Designing a minibinder for chalcone synthase

How can a small protein cover a greasy surface while satisfying the polar groups around it? This site on chalcone synthase from Rhynchospora pubera combines a partly hydrophobic helix, bearing both charges, with a strand whose backbone offers hydrogen bonds. The starting binder, 65 residues long, meets it with a strand and two helices.

Target sequence, possibly a single domain: MYLKPSVPIHIKNNIRKSLSKAFTPLGITDWNSLFWIVHPGGKKILDELLNELKLDKEKLLATRRVLAEYGNIGSGSVIFVMDEMRKRSKGKATTGEGAQFGVLLGFGPGLTIETTVLRAIAIPN

Starting binder: MSDEQARLLFAMLNRGDGEVTIESLERFRDFLRRKVREAGELKEELERIVSEFEDVIEVVIKKLQ

Modelled complex:
Amino acid sequence: MYLKPSVPIHIKNNIRKSLSKAFTPLGITDWNSLFWIVHPGGKKILDELLNELKLDKEKLLATRRVLAEYGNIGSGSVIFVMDEMRKRSKGKATTGEGAQFGVLLGFGPGLTIETTVLRAIAIPN
Amino acid sequence: MSDEQARLLFAMLNRGDGEVTIESLERFRDFLRRKVREAGELKEELERIVSEFEDVIEVVIKKLQ
Repeated sequence: MYLKPSVPIHIKNNIRKSLSKAFTPLGITDWNSLFWIVHPGGKKILDELLNELKLDKEKLLATRRVLAEYGNIGSGSVIFVMDEMRKRSKGKATTGEGAQFGVLLGFGPGLTIETTVLRAIAIPN
Repeated sequence: MSDEQARLLFAMLNRGDGEVTIESLERFRDFLRRKVREAGELKEELERIVSEFEDVIEVVIKKLQ
């Protein structure tokens, strides 16, 4: 599914503010310290996120893998991204590829960007 | 499942304090259940993944109670 052209501009204008609101209370300002679960809406939106936030390309590999293998299969796509990241995190300290905090980005109605803070945790034996 | 798999869990925080709470784990469980209800394509695969996450969520909730 190809997103409308206004979605990348909306991301450019709004994503930093949304992230700051979510992560300032945790003292997090380095977006590359997070793991990233992003709705795989299309190549263009993922490229824009990478460029706007100066993310290391590794941060979107789980999302891009799901996009490449399954495409956009609706709101459930992010669960496949979580599962892919869990697999990529084998042998690491957390389900977030070693990071303790992450972000879930969804796209809601009216070009809304839904930003959710995630904690990757381990269960003690 | 292996002990390593038992360590692979997410919590959904809606506050900025960073603590994993029963509420944050229940929020993740509710999120997963909603995604299964909304699923059209690949629902069976989604259900399998969600079941694995739910098993871990319940273990952690019990430890926090």

All structures and binding effects here are computed predictions, not laboratory measurements. Each candidate carries substitutions in the binder and is compared with the reference, the best design so far.

1. Is E45K positive, negative or null for affinity? Result: Strongly negative, by prediction. The binder's E45, in its second helix, rests against target F80. Lysine reverses the charge, and the candidate has no reliable modelled placement. The F80 contact alone does not explain so large an effect.

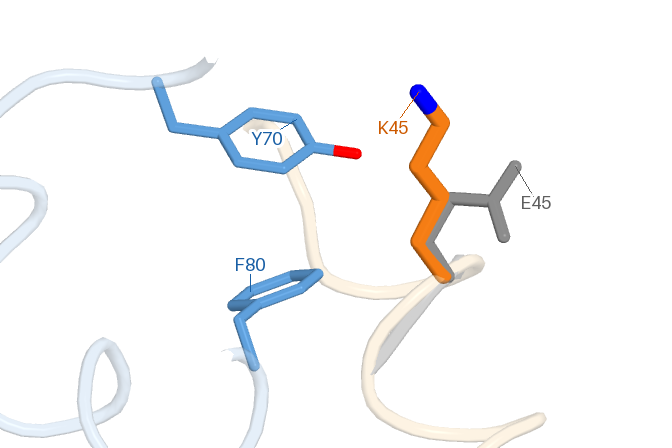
E45K near target Y70 and F80, with the old side chain gray, the new one orange and target residues blue. Here and below, any dashes link polar atoms that lie close in one sampled model; the text counts only contacts that most of the models share.

2. If the binder carried L8N+E52Y, would its binding get stronger? Result: No, it is predicted to weaken greatly. L8, on the binder's strand, contacts target R86 and T95, while E52, in the second helix, forms a salt bridge with R86. The candidate gives up both a hydrophobic side chain and that charge pair, and its placement becomes uncertain. Either loss could be responsible.

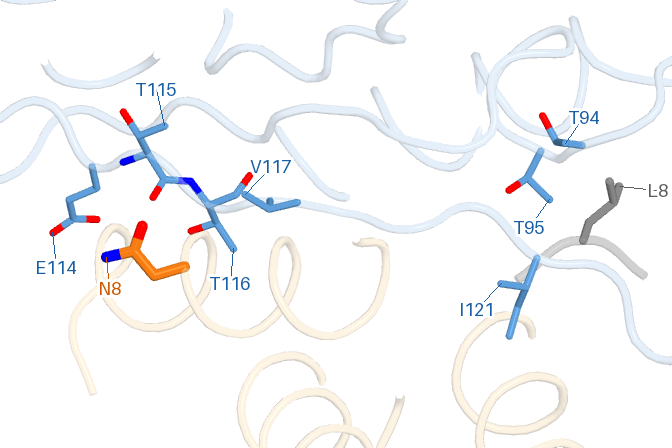
L8N overlaid on the reference pose, with target T94, T95 and nearby strand residues including I121.

3. Does G16M+I49N raise, lower or preserve binding? Result: It lowers predicted binding sharply. The binder's loop residue G16 only grazes target P25 and L26, whereas I49, in the second helix, lies against target I79, F80 and D83. No dependable complex emerges. A polar amide probably suits that largely greasy patch poorly, though replacing the flexible glycine may also hurt.

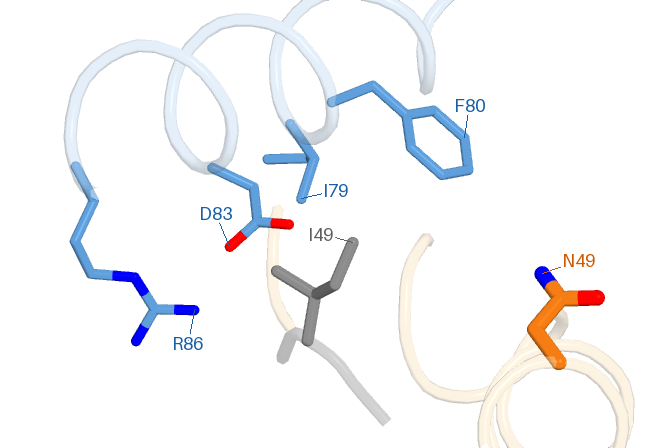
I49N overlaid on the reference pose, with target I79, F80, D83 and R86.

4. Were the binder to carry F10L, how would it fare? Result: Likely on par with the reference, which stays. From the binder's strand, F10 reaches target F35, M82, T95 and A120. Leucine loses T95 but keeps the hydrophobic partners, suggesting that an aromatic ring is optional here.

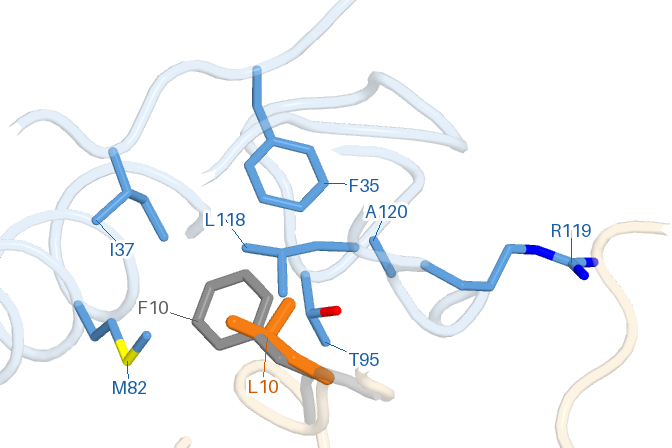
F10L among target F35, I37, M82, T95 and A120.

5. Would F28L+E38K be preferred for engaging the target? Result: No, the reference is expected to bind far better. In the binder's first helix, F28 touches target M82 and E38 hydrogen-bonds to target S75. With one shrunk and the other reversed in charge, the model cannot seat the binder convincingly. Their effects cannot be separated.

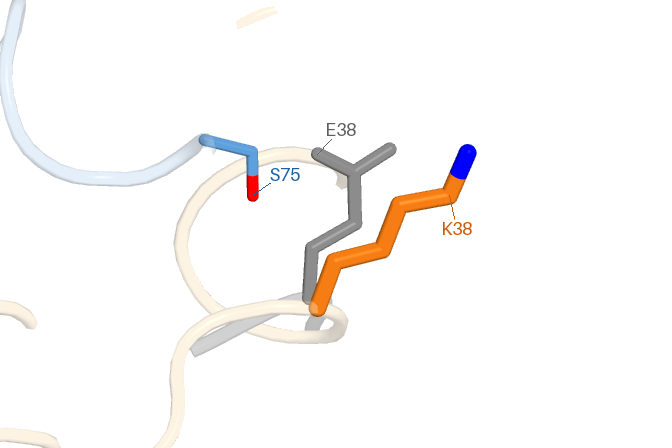
E38K beside target S75.

6. Does E52Q leave affinity intact? Result: No, predicted affinity drops steeply. The binder's E52 sits near target D83, a like charge, but pairs with target R86. Glutamine keeps the shape and removes the charge, leaving no trustworthy pose. The salt bridge apparently outweighs the repulsion, which also fits the candidate carrying E52Y.

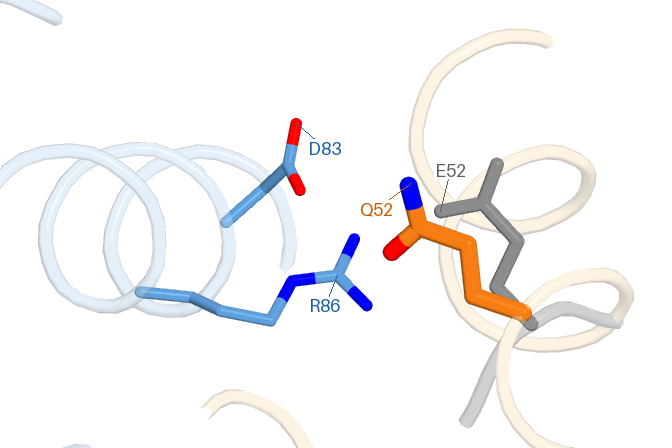
E52Q overlaid on the reference pose, with target D83 and R86.

7. Would you rate E38R+F53R positive, negative or null? Result: Strongly negative, most likely. The binder's E38 bonds to target S75, and F53, in the second helix, lies against target M82 and R86. The candidate's placement is unresolved. Arginine at 53 would plausibly bring charge against a greasy methionine and repel R86, but E38R may contribute.

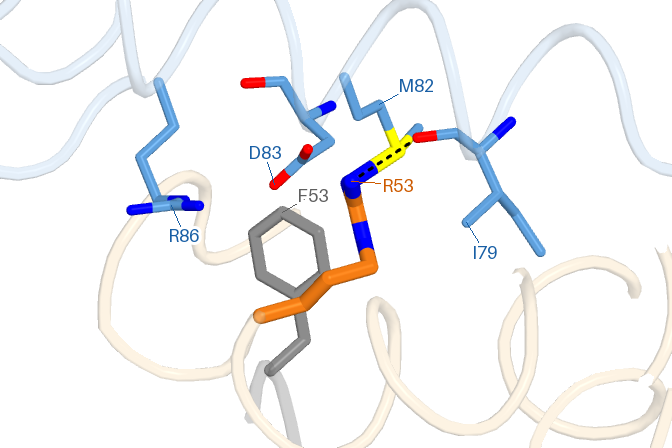
F53R with target I79, M82, D83 and R86.

8. Would L42V make binding stronger? Result: No, predicted binding stays about the same, and leucine is retained. From the loop between the binder's helices, L42 touches target Y70, I73 and F80. The shorter valine reaches only F80, so the other contacts seem dispensable.

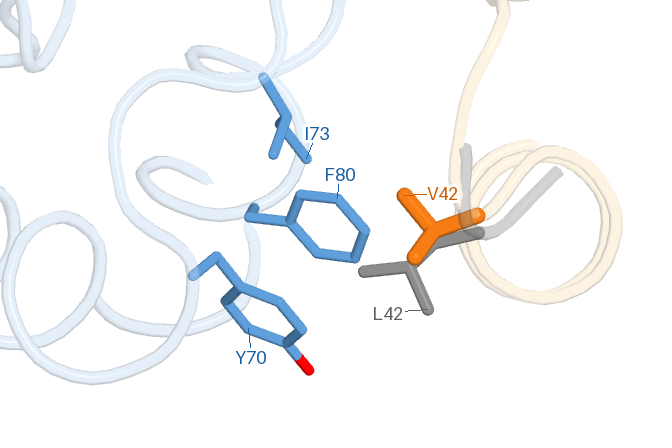
L42V near target Y70, I73 and F80.

9. Does E4R+A11G raise, lower or preserve binding? Result: It lowers modelled binding greatly. E4, near the binder's N-terminus, merely brushes target K90 and G91, while A11 pairs backbone to backbone with target R119. The candidate finds no convincing position. Glycine may loosen the strand, or arginine may repel K90.

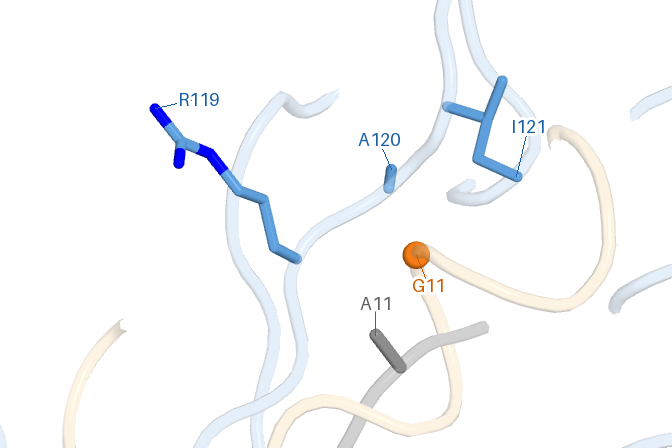
A11G alongside target R119, A120 and I121.

10. How would a binder carrying A11Y fare? Result: Likely worse than the reference. Tyrosine keeps the backbone bond to target R119 and adds packing against R119 and I121. However, the binder's L9 loses its backbone bond to I121, V20 leaves I121, and F10 leaves target A120. The bulky ring appears to disturb the pairing around it.

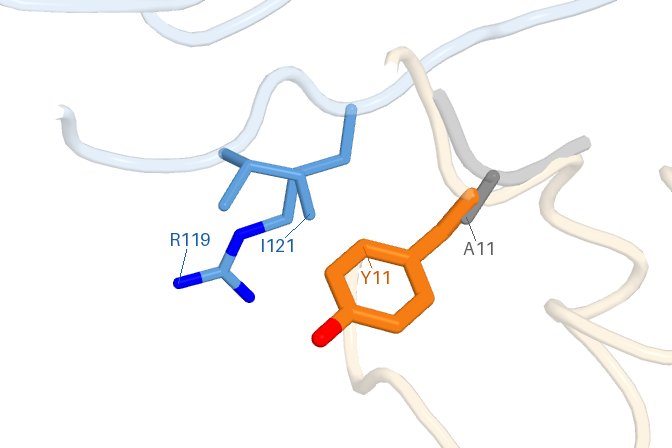
A11Y beside target R119 and I121.

11. Would F10G be preferred over the reference? Result: No, the reference binds far better in the prediction. Glycine removes the side chain that meets target F35, M82 and A120, and no credible pose remains. Since leucine is tolerated, this position probably needs hydrophobic bulk, and glycine may also destabilize the strand.

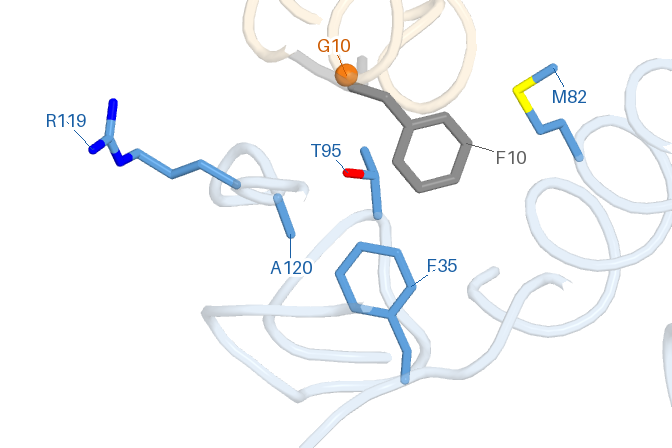
F10G with target F35, M82, T95, R119 and A120.

12. Is affinity intact after E41F+K63R? Result: No, computed affinity falls sharply. The binder's loop residue E41 contacts target I73, and K63, ending the second helix, skims target I123 and P124. Phenylalanine might seem suited to an isoleucine neighbor, yet the complex becomes uncertain. The contacts do not explain why.

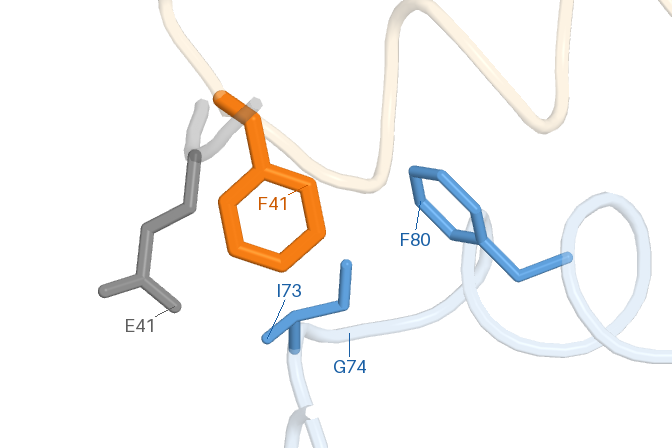
E41F overlaid on the reference pose, with target I73, G74 and F80.

13. Is K35Q+V59A positive, negative or null for affinity? Result: Null, most likely, so the reference stands. K35, in the binder's first helix, hydrogen-bonds to the backbone of target S75 and touches S75 and I79. Glutamine keeps only I79. In the second helix, alanine gives up V59's faint contact with target I123. Binder V50 gains I79 as F31 and L32 lose it, so packing seems mostly redistributed.

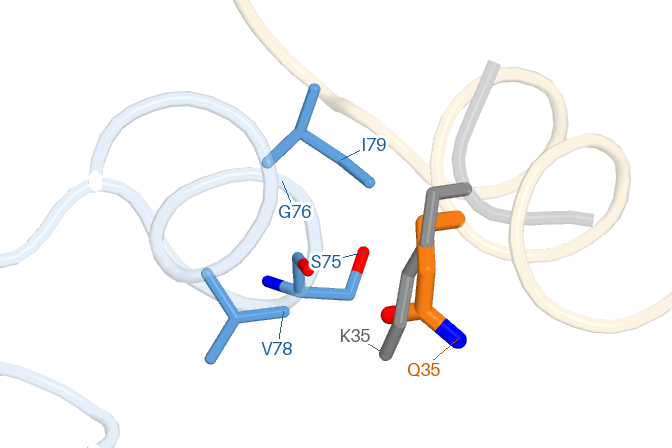
K35Q near target S75, G76, V78 and I79.

14. If the binder carried L9T+K35Q, would its binding get stronger? Result: Yes, it is predicted to strengthen, and this candidate becomes the reference. On the binder's strand, T9 keeps leucine's backbone pairing and packing with target I121, though it loses a bond to target T95. Q35 touches target I79 and now bonds to S75 through its own backbone, while binder E38 releases S75. Binder V50 and V59 gain contacts with target I79 and I123, respectively. Threonine's preference for strands may help, but neither substitution is tested alone.

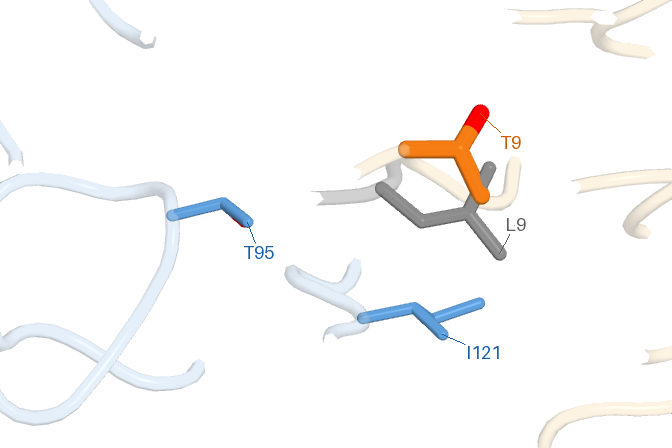
L9T with target T95 and I121.

15. Does A39S raise, lower or preserve binding? Result: It raises predicted binding, and the new reference carries L9T+K35Q+A39S. Just past the binder's first helix, A39 hardly reaches target S75, whereas S39 hydrogen-bonds to it. That bond uses the binder's backbone, so serine may work by settling the loop into a suitable shape. Binder F53 also gains contact with target D83, and V60 with target I121.

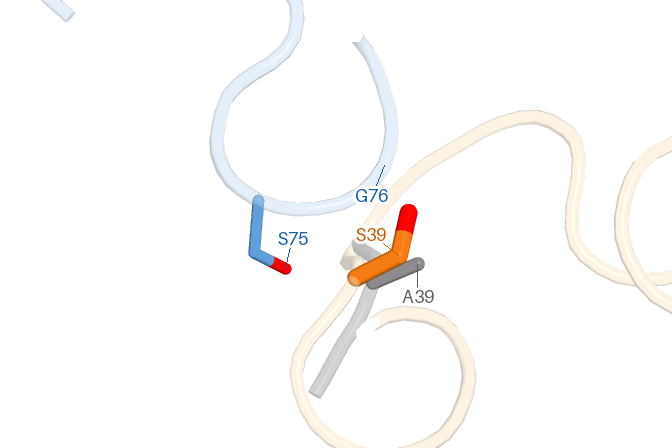
A39S beside target S75 and G76.

16. Were the binder to carry R15E+D30A, how would it fare? Result: Likely worse than the reference. Neither the binder's loop residue R15 nor D30, in its first helix, holds a steady target contact. E15 only approaches target K21, and A30 stays clear. The new F53 and V60 contacts vanish while others return, so the cause is unclear and may be indirect.

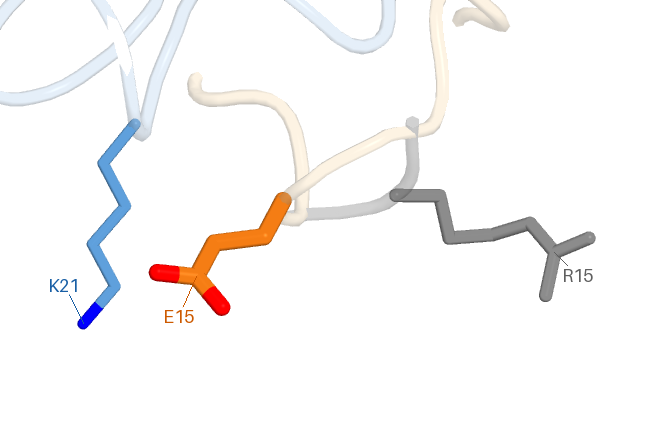
R15E near target K21.

17. Would L8M+L42Y be preferred for engaging the target? Result: No, neither design is predicted to bind better, and the reference is kept. On the binder's strand, M8 retains target R86 and trades T94 and A122 for S89 and T95. In the loop, Y42 adds target I73 to Y70 and F80. Together with L42V, this suggests that position 42 accepts varied sizes without rewarding extra contact.

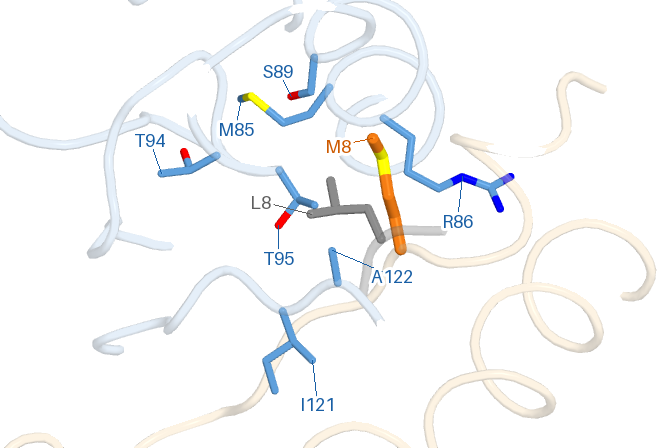
L8M among target M85, R86, S89, T94, T95 and A122.

18. Does V56L+E58D leave affinity intact? Result: No, predicted affinity drops. Both positions lie in the binder's second helix. L56 touches target I123 as valine does, and neither acid at 58 steadily meets the target. Binder E52 loses packing with target R86, and F53 with target D83. A larger leucine or the less helix-friendly aspartate could be shifting the helix.

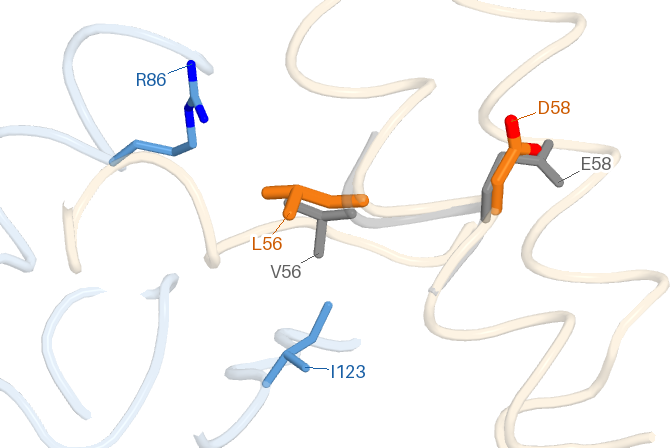
V56L+E58D with target R86 and I123.

19. Would you rate Q35L positive, negative or null? Result: Negative, most likely. Leucine still lies against target S75 and I79, but the backbone bonds from binder positions 35 and 39 to S75 both disappear, as does binder F31's contact with target V78. Leucine has the same backbone groups, so it presumably alters how the helix end sits. Lysine and glutamine, both polar-tipped, can each support bonding here.

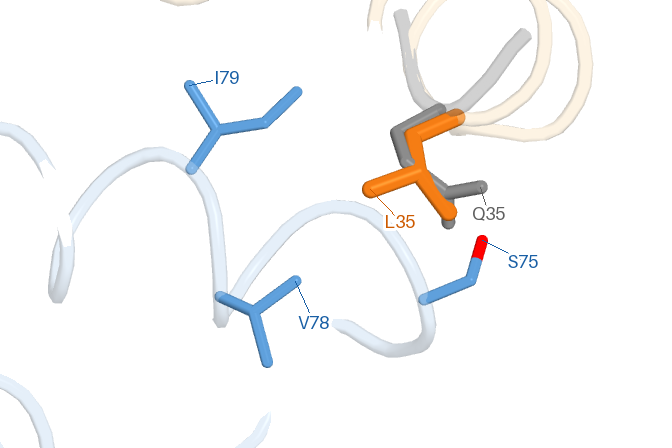
Q35L near target S75, V78 and I79.

The best design overall is candidate 15, carrying L9T+K35Q+A39S. It is predicted to bind far better than the starting binder, and its modelled interface is confident.

Final binder: MSDEQARLTFAMLNRGDGEVTIESLERFRDFLRRQVRESGELKEELERIVSEFEDVIEVVIKKLQ

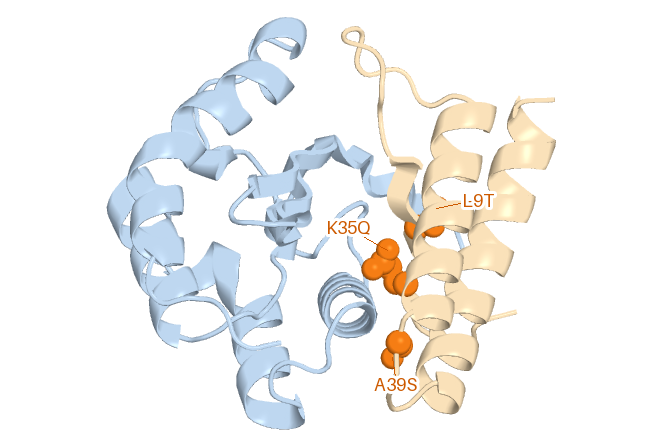
The whole final complex, with the target pale blue, the binder pale orange and side chains that differ from the start as orange spheres.

So what does this target want? The predictions favor a binder strand paired with target V117, R119, I121 and I123, with a substantial hydrophobic side chain at binder position 10 and alanine rather than tyrosine at 11. Threonine is compatible with position 9. Across target V78, I79, F80 and M82, the best model places hydrophobic binder residues F28, F31, L32, L46, I49 and F53, while position 42 is more forgiving.

Around that patch, the predictions favor glutamate at binder position 52 for target R86, and glutamine at 35 with serine at 39 for backbone bonding to target S75. They disfavor emptying position 10, neutralizing 52, reversing the charge at 45 and placing leucine at 35. Polar residues at 49 or 53 also look risky, although that evidence comes only from paired substitutions.